# Nanobody variants against a Thermaceae YlxR domain-containing protein

One exposed proline gave this site its character: a rigid, nonpolar residue that several binder side chains leaned against at once. It belongs to the YlxR domain-containing protein from Thermaceae, the target here, and the binder was a nanobody. Every structure and every binding outcome below was computed, and none was measured.

Target sequence: MPVKHVPQRMCVACRARRPKRELLRIVLTEGGPVLDPSGRRPGRGAYVCPDNPECWAEKKLRRFAGAGAGVLSRALQTLLEPRDIGSTNPSDLTAQKAREG

Starting nanobody: QVQLVESGGGLVQAGGSLRLSCAASGSIFDLIQTGWYRQAPGKQRELVAVIRILRKPTYADSVEGRSTISSDNAKNTVYLQLSSLKPEDTAVYYCNAVELIEFKGVYLADYWGQGTQVTVSS

Predicted complex (target, then binder):
Amino acid sequence: MPVKHVPQRMCVACRARRPKRELLRIVLTEGGPVLDPSGRRPGRGAYVCPDNPECWAEKKLRRFAGAGAGVLSRALQTLLEPRDIGSTNPSDLTAQKAREG
Amino acid sequence: QVQLVESGGGLVQAGGSLRLSCAASGSIFDLIQTGWYRQAPGKQRELVAVIRILRKPTYADSVEGRSTISSDNAKNTVYLQLSSLKPEDTAVYYCNAVELIEFKGVYLADYWGQGTQVTVSS
């Protein structure tokens, strides 16, 4: 069988190359970096590992996001941090960690 | 407007299997989590299984090894396969979806279905 072509992208934090579909897309906008979980936002995309918390550290995001690295780091942690399975309110757990930007 | 509709519930004998489906009508632009919850009479709603974006599924201890959550993105549908059913699995099962609606401050919206009854007889 022929090998299927799988688009590869590099994580902006750790520089690992991974299949594009395994990475979380981020788009730089005039208002700073924003998460693009659906992959549908227009603009130049960057990618970050969704399964490696070291990749969400502000220092590792600074070259990509500049002054927005802190906000991006907190958004990634809020969205991607593992959660207790015993929760009865999934949005409450996430909302308790969310911050207005 | 997103509406979630569960199906596949019903009466089943202990030891049996059941597949629940949850279909979304409308568009969820930034879906980050889907899951199944259940509520038995006189009890609080509890998590059964959840898929977070780009993560492996997570299961409650009470159903681990007996349940599988999966999704079909082409159909906007999430499934919960339950096997080796026990009378204590009797509950109303609810589908849940979580959407990211604000990017700079992380604001989340959640959607719930109306529930589908699962009854396990001994």

Numbering is sequential along each chain and does not follow an antibody scheme. The proline is target Pro37. In the starting model, Phe29 of the binder's first binding loop (CDR1) lay on target Arg40, while Asp30 and Ile32 reached Pro37. From CDR2, Ile53 also met Pro37, Leu54 sat against Leu24 and Pro50, and Arg55 hydrogen-bonded to the target's backbone. CDR3 covered a greasy patch through Leu100, Phe103 and Val106. This starting design was the first reference.

## 1. Asp30Ala, Gln33Trp, Val106Arg

Three swaps were made together. In CDR1, Asp30 touched Pro37 and hydrogen-bonded through its side chain to target Ser38, though it also sat near the like-charged Asp36. Gln33 only grazed Arg83 and Pro90. In CDR3, Val106 rested on Ala75 and Thr78.

When it came to this trio, predicted binding to the target got much worse, and the reference stayed as it was. The model settled on no reliable placement, so no new contacts could be read. Arginine may have brought an unwelcome charge to the patch under Val106, but the three swaps were not separated.

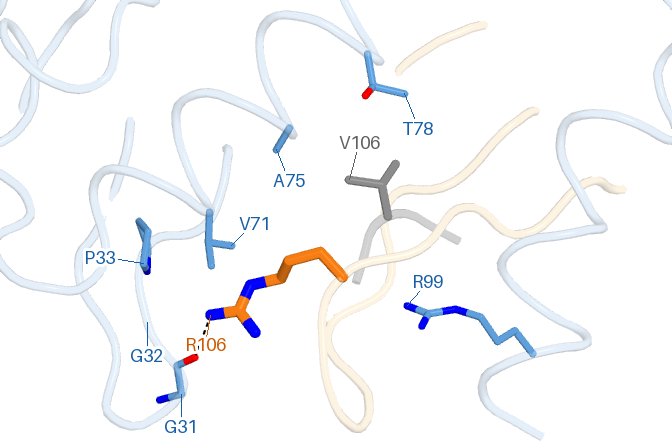
Val106Arg in close-up, with the old side chain in gray, the new one in orange and target residues including Val71, Ala75 and Thr78 in blue. Each close-up shows one of several predicted models, with close polar atoms joined by dashes; the discussion ignores those that don't recur across predictions.

## 2. Gly105Gln

Gly105, near the tip of CDR3, had no lasting contact with the target. The swap gave it a longer, polar side chain.

Computed Gly105Gln against the reference: outcome roughly flat for binding. The reference was kept. Gln105 merely brushed target Gly101. Elsewhere Phe103 picked up Leu72 and the Lys104 side chain hydrogen-bonded to the backbone of Gly31, while Leu47 let go of Ile85 and Arg52 of Arg83. The gains and losses probably offset each other.

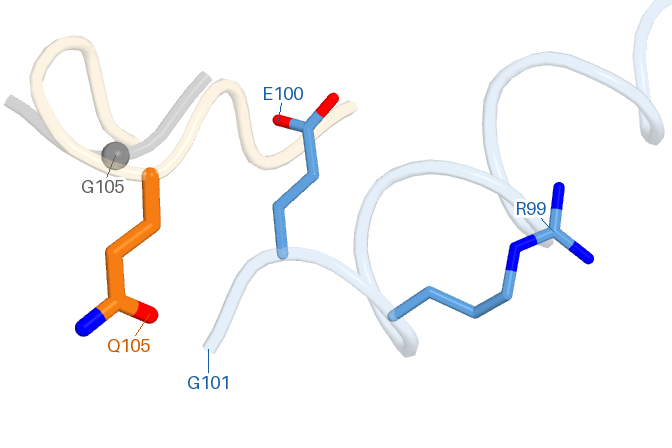
Gly105Gln in close-up, with target Arg99, Glu100 and Gly101.

## 3. Ile32Leu

Ile32 in CDR1 lay against target Pro37 and Leu79. Leucine has the same number of atoms and is just as nonpolar, but it branches at a different point.

Where Ile32Leu was made, this binder's predicted affinity slipped plainly, and the swap was dropped. The modelled complex was too uncertain to show where Leu32 went. Since size and polarity hardly changed, the difference in branching is the likeliest cause, though the contacts cannot confirm it.

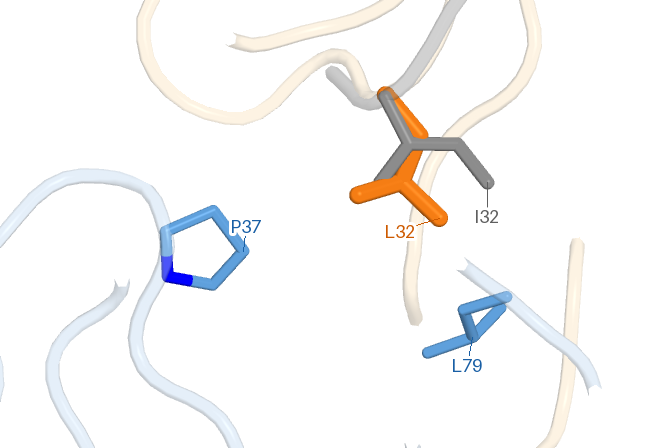
Ile32Leu in close-up, with target Pro37 and Leu79.

## 4. Leu54Lys, Arg55Tyr, Leu100Tyr

Two of these swaps were neighbors in CDR2. Leu54 sat on Leu24 and Pro50, and the Arg55 side chain hydrogen-bonded to the backbone of Pro50 and Leu80. The third, in CDR3, replaced Leu100, which covered Leu35 and Pro37.

For this set, modelled binding to the target got worse, and the reference did not change. No trustworthy interface came out of the prediction. A charged lysine suits nonpolar neighbors such as Leu24 and Pro50 poorly, which may have contributed, but the share of each swap is unknown.

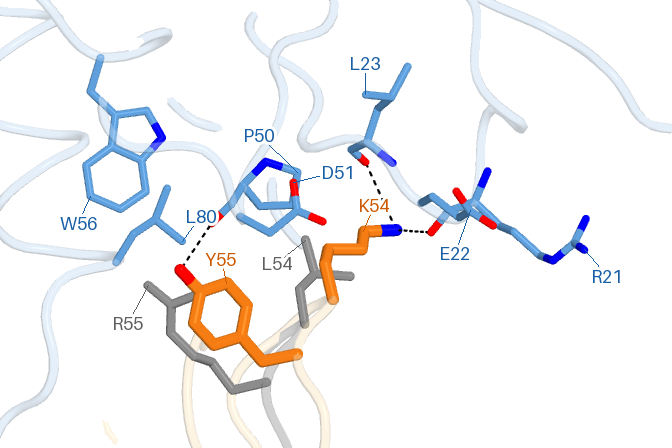
Leu54Lys and Arg55Tyr in close-up, with target residues including Glu22, Leu23, Pro50 and Leu80.

## 5. Asp110Asn

Asp110, late in CDR3, rested on target Ser91. Asparagine is nearly the same size and still polar, but it carries no charge.

Computed Asp110Asn against the reference: outcome about flat for binding. Asp110 stayed in the reference. Asn110 leaned on Leu93 instead of Ser91. The negative charge itself was apparently not essential here.

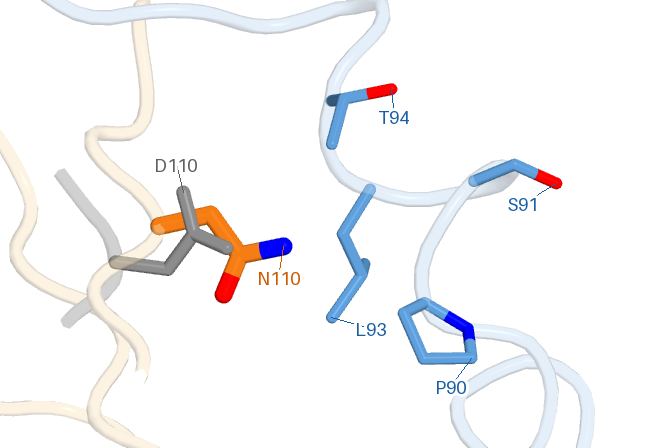
Asp110Asn in close-up, with target Pro90, Ser91, Leu93 and Thr94.

## 6. Gly105Asp

The same CDR3 glycine, still without a firm partner on the target, was given a short, negatively charged side chain.

Where Gly105Asp was made, this binder's predicted affinity was more or less preserved, and the reference was retained. Asp105 found no steady contact either, though Phe103 again gained Leu72. A side chain that meets little of the target would be expected to matter little.

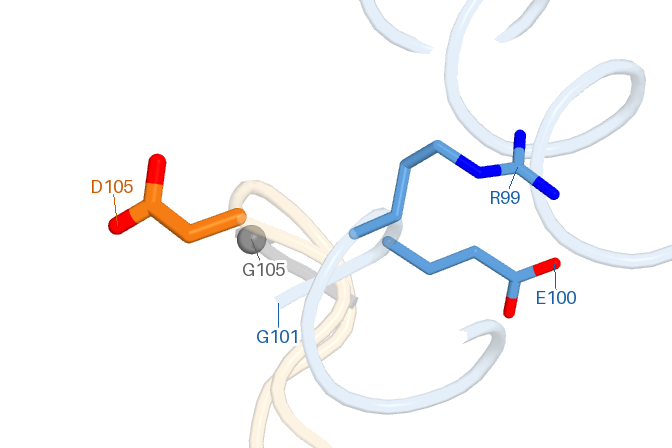
Gly105Asp in close-up, with target Arg99, Glu100 and Gly101.

## 7. Asp30Lys, Arg52Lys, Phe103Glu

Asp30 in CDR1 held Ser38 by hydrogen bonds and touched Pro37. Arg52 in CDR2 lay along target Arg83 despite their like charges. Phe103 in CDR3 covered Val34.

With all three swapped, predicted binding to the target got worse, and none was carried forward. The new side chains could not be placed with any confidence. Glutamate put a charge where an aromatic ring had met a nonpolar residue, a plausible cost, but the trial did not isolate it.

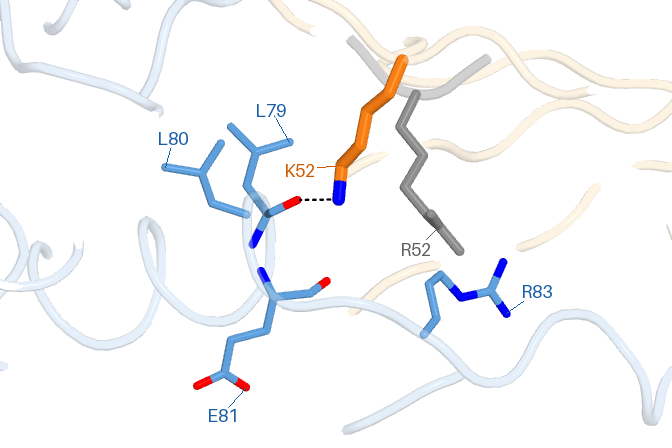
Arg52Lys in close-up, with target Leu79, Leu80, Glu81 and Arg83.

## 8. Gln33Tyr, Arg52Asn, Asp110Glu

Gln33 in CDR1 skimmed Arg83 and Pro90, Arg52 in CDR2 lay on Arg83, and Asp110 in CDR3 rested on Ser91. The last swap kept the charge and lengthened the side chain.

Computed trio against the reference: outcome strongly negative for binding. The reference stood. The prediction gave no dependable pose, and the contacts do not say which swap did the damage.

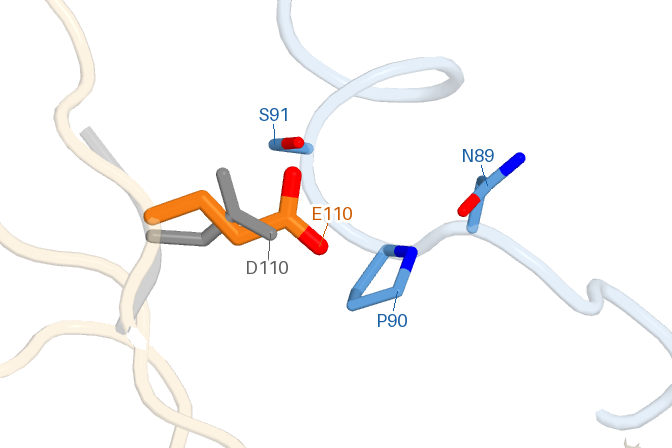
Asp110Glu in close-up, laid onto the earlier design's pose, with target Asn89, Pro90 and Ser91.

## 9. Asp30Val

Here position 30 in CDR1 was changed alone. Asp30 had its hydrogen bonds to Ser38, its contact with Pro37 and its uneasy closeness to Asp36. Valine is nonpolar and uncharged.

Where Asp30Val was made, this binder's predicted affinity slipped, and aspartate was kept. The position of Val30 remained unresolved. Its side chain cannot form hydrogen bonds, so losing those to Ser38 probably outweighed any relief from Asp36.

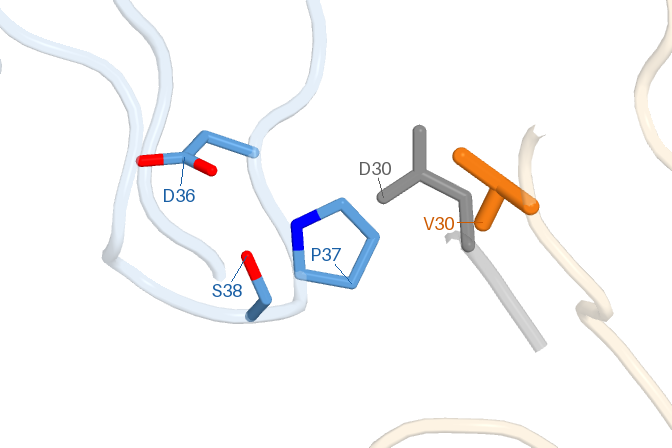
Asp30Val in close-up, with target Asp36, Pro37 and Ser38.

## 10. Arg52Lys, Ile53Leu, Leu108Phe

In CDR2, Arg52 lay on Arg83 and Ile53 on Pro37. In CDR3, Leu108 only skirted Thr94. All three swaps kept the general character of the side chain: positive, nonpolar and nonpolar.

On these swaps, computed binding to the target got worse, and the reference was left alone. No firm contacts emerged for the new residues. Nothing in the model shows which of the three mattered.

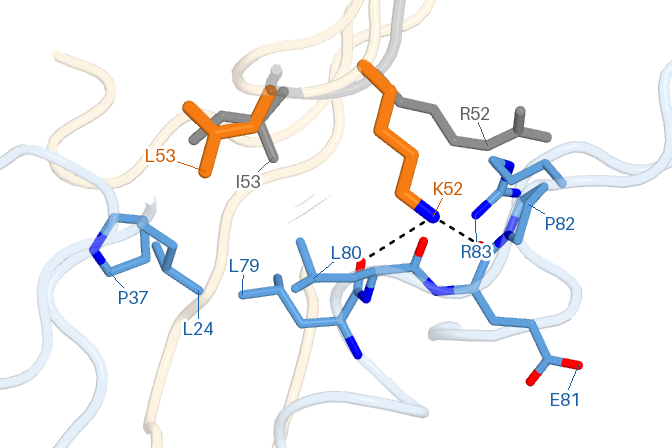
Arg52Lys and Ile53Leu in close-up, with target residues including Leu24, Pro37, Leu79 and Arg83.

## 11. Leu54Ala

Leu54 in CDR2 sat on target Leu24 and Pro50. Alanine is also nonpolar but much smaller.

Computed Leu54Ala against the reference: outcome strongly positive for binding. It became the new reference. Ala54 met Glu22 and Leu23 as well as Leu24 and Pro50. Arg55 now also lay on Pro50, and Phe103 reached Leu72 and Leu76, while Arg52 came away from Arg83. The smaller side chain probably allowed a closer fit.

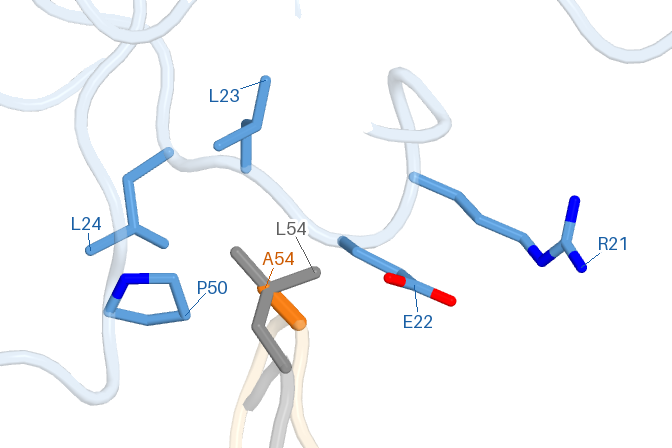
Leu54Ala in close-up, with target Arg21, Glu22, Leu23, Leu24 and Pro50.

## 12. Asp110Ile

In the Ala54 reference, Asp110 of CDR3 made only a glancing contact with target Pro90. Isoleucine replaced its charge with a bulkier, nonpolar side chain.

Where Asp110Ile was made, this binder's predicted affinity fell sharply, and Asp110 was retained. The modelled pose could not be trusted. Loss of polarity is a reasonable suspect, since uncharged but polar asparagine had been tolerated there.

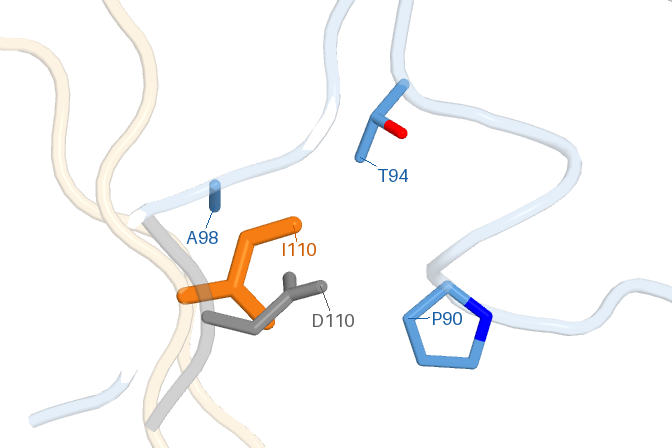
Asp110Ile in close-up, laid onto the earlier design's pose, with target Pro90, Thr94 and Ala98.

## 13. Ile53Pro

Ile53 in CDR2 touched target Leu24 and Pro37. Proline is nonpolar too, but more compact and rigid.

When it came to Ile53Pro, predicted binding to the target got better, and the reference now carried Pro53 alongside Ala54. Pro53 kept Pro37 and gave up Leu24. The Phe29 backbone hydrogen-bonded to Ser38, its ring lay on Arg40, and Val98 met Pro90. In exchange, Asp30 left Pro37, and Arg52 and Arg55 each lost a hydrogen bond to the target's backbone. Proline's rigidity may have steadied the loop.

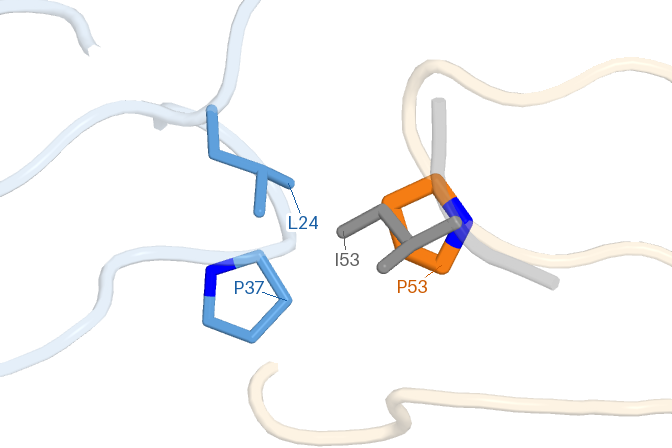
Ile53Pro in close-up, with target Leu24 and Pro37.

## 14. Ile32Leu, on the updated reference

The earlier CDR1 swap was repeated with Ala54 and Pro53 in place. Ile32 now rested on Pro37.

Computed Ile32Leu against this reference: outcome strongly negative for binding. Ile32 stayed. Once more Leu32 had no reliable position. The side chain's shape again seems the likeliest issue, without contacts to prove it.

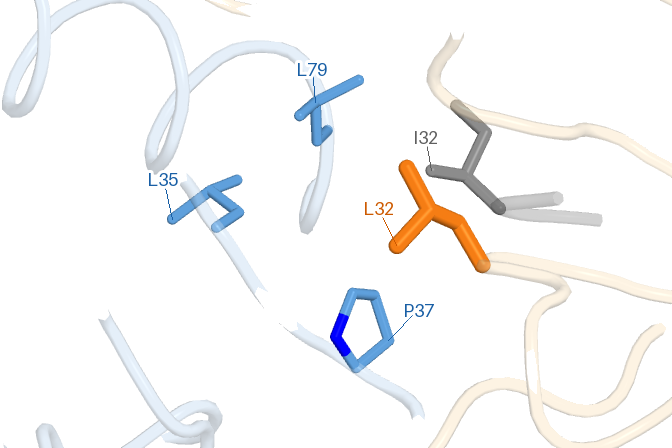
Ile32Leu in close-up, with target Leu35, Pro37 and Leu79.

## 15. Phe29Asp, Arg55Leu, Gly105Asn

In CDR1, Phe29 lay on Ser38 and Arg40, with its backbone hydrogen-bonded to Ser38. In CDR2, Arg55 rested on Pro50. In CDR3, Gly105 still had no steady partner.

Where these three were made, this binder's predicted affinity climbed, and all of them entered the reference. Asp29 formed a salt bridge with Arg40 and kept a backbone-to-backbone hydrogen bond with Ser38. Leu55 stayed on Pro50, Asn105 touched nothing lasting, and the Tyr37 side chain hydrogen-bonded to the backbone of Ile85. The opposite charges of Asp29 and Arg40 offer a likely reason, but the swaps were not tested singly.

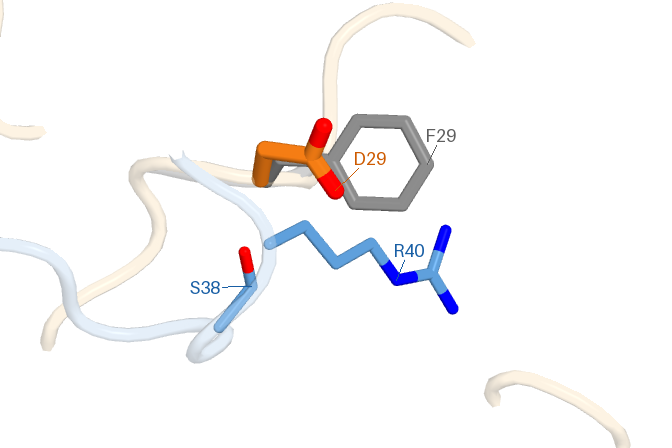
Phe29Asp in close-up, with target Ser38 and Arg40.

## 16. Ile32Ala

Ile32 in CDR1 lay on Pro37 and Leu79. Alanine kept the nonpolar character but removed most of the bulk.

For Ile32Ala, modelled binding to the target got much worse, and Ile32 was kept. Ala32 scarcely met Leu79, and the whole pose shifted. Asp30 regained its hydrogen bonds to Ser38, but Asp29 lost its backbone bond there, Tyr37 lost Ile85 and Leu47 lost Gly86. Alanine was probably too small to fill the space against Pro37.

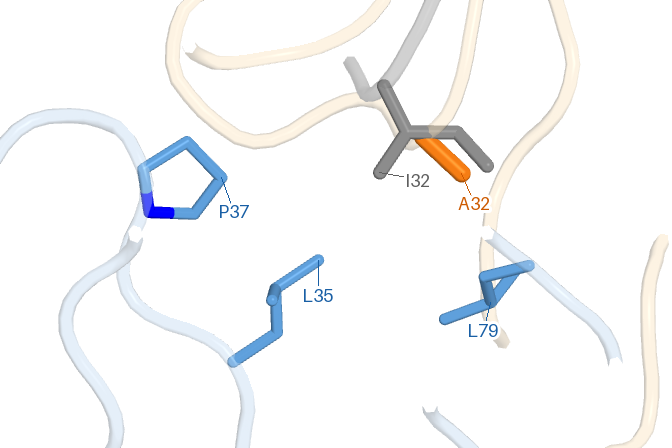
Ile32Ala in close-up, with target Leu35, Pro37 and Leu79.

## The final design

The overall best was the reference from variant 15, carrying Phe29Asp, Ile53Pro, Leu54Ala, Arg55Leu and Gly105Asn. It was predicted to bind far better than the starting nanobody.

Final nanobody: QVQLVESGGGLVQAGGSLRLSCAASGSIDDLIQTGWYRQAPGKQRELVAVIRPALKPTYADSVEGRSTISSDNAKNTVYLQLSSLKPEDTAVYYCNAVELIEFKNVYLADYWGQGTQVTVSS

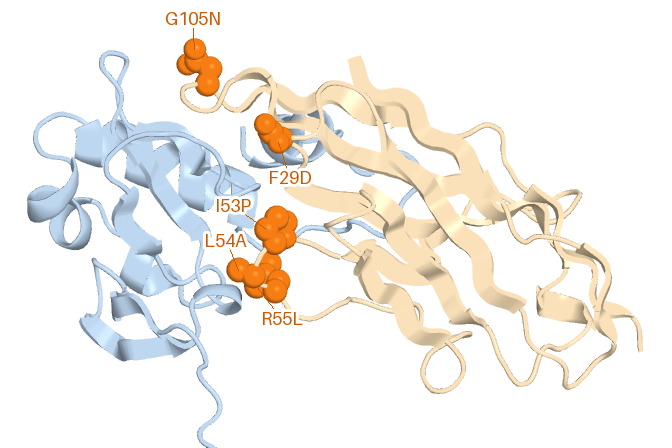
The whole final complex, with the target in pale blue, the binder in pale orange and the side chains that differ from the start as orange spheres.

## What this target wants from a binder

The predictions favor a snug, nonpolar CDR1 and CDR2 around target Pro37, Leu24 and Pro50. Position 32 wants isoleucine: leucine failed there twice and alanine once, all as single swaps. Position 54 wants something small and nonpolar, and position 53 did well with proline. Leucine at 55 and aspartate at 29, facing Arg40, look favorable, but they arrived together.

In CDR3, the final model favors nonpolar side chains at 100, 103 and 106, with Phe103 set among Pro33, Val34, Leu35, Leu72, Ala75 and Leu76. Polar or charged replacements at these positions appeared only in losing combinations, so they are best avoided but not individually condemned. Position 110 favors a short polar side chain: aspartate and asparagine scored alike, isoleucine did badly, and glutamate failed only in company. Position 105 is permissive.

Aspartate at 30 is worth keeping, although its contacts had faded in the final model, so its role is less clear than its record of failed replacements suggests. Changes at 33 and 52 fared poorly only alongside others and remain open questions.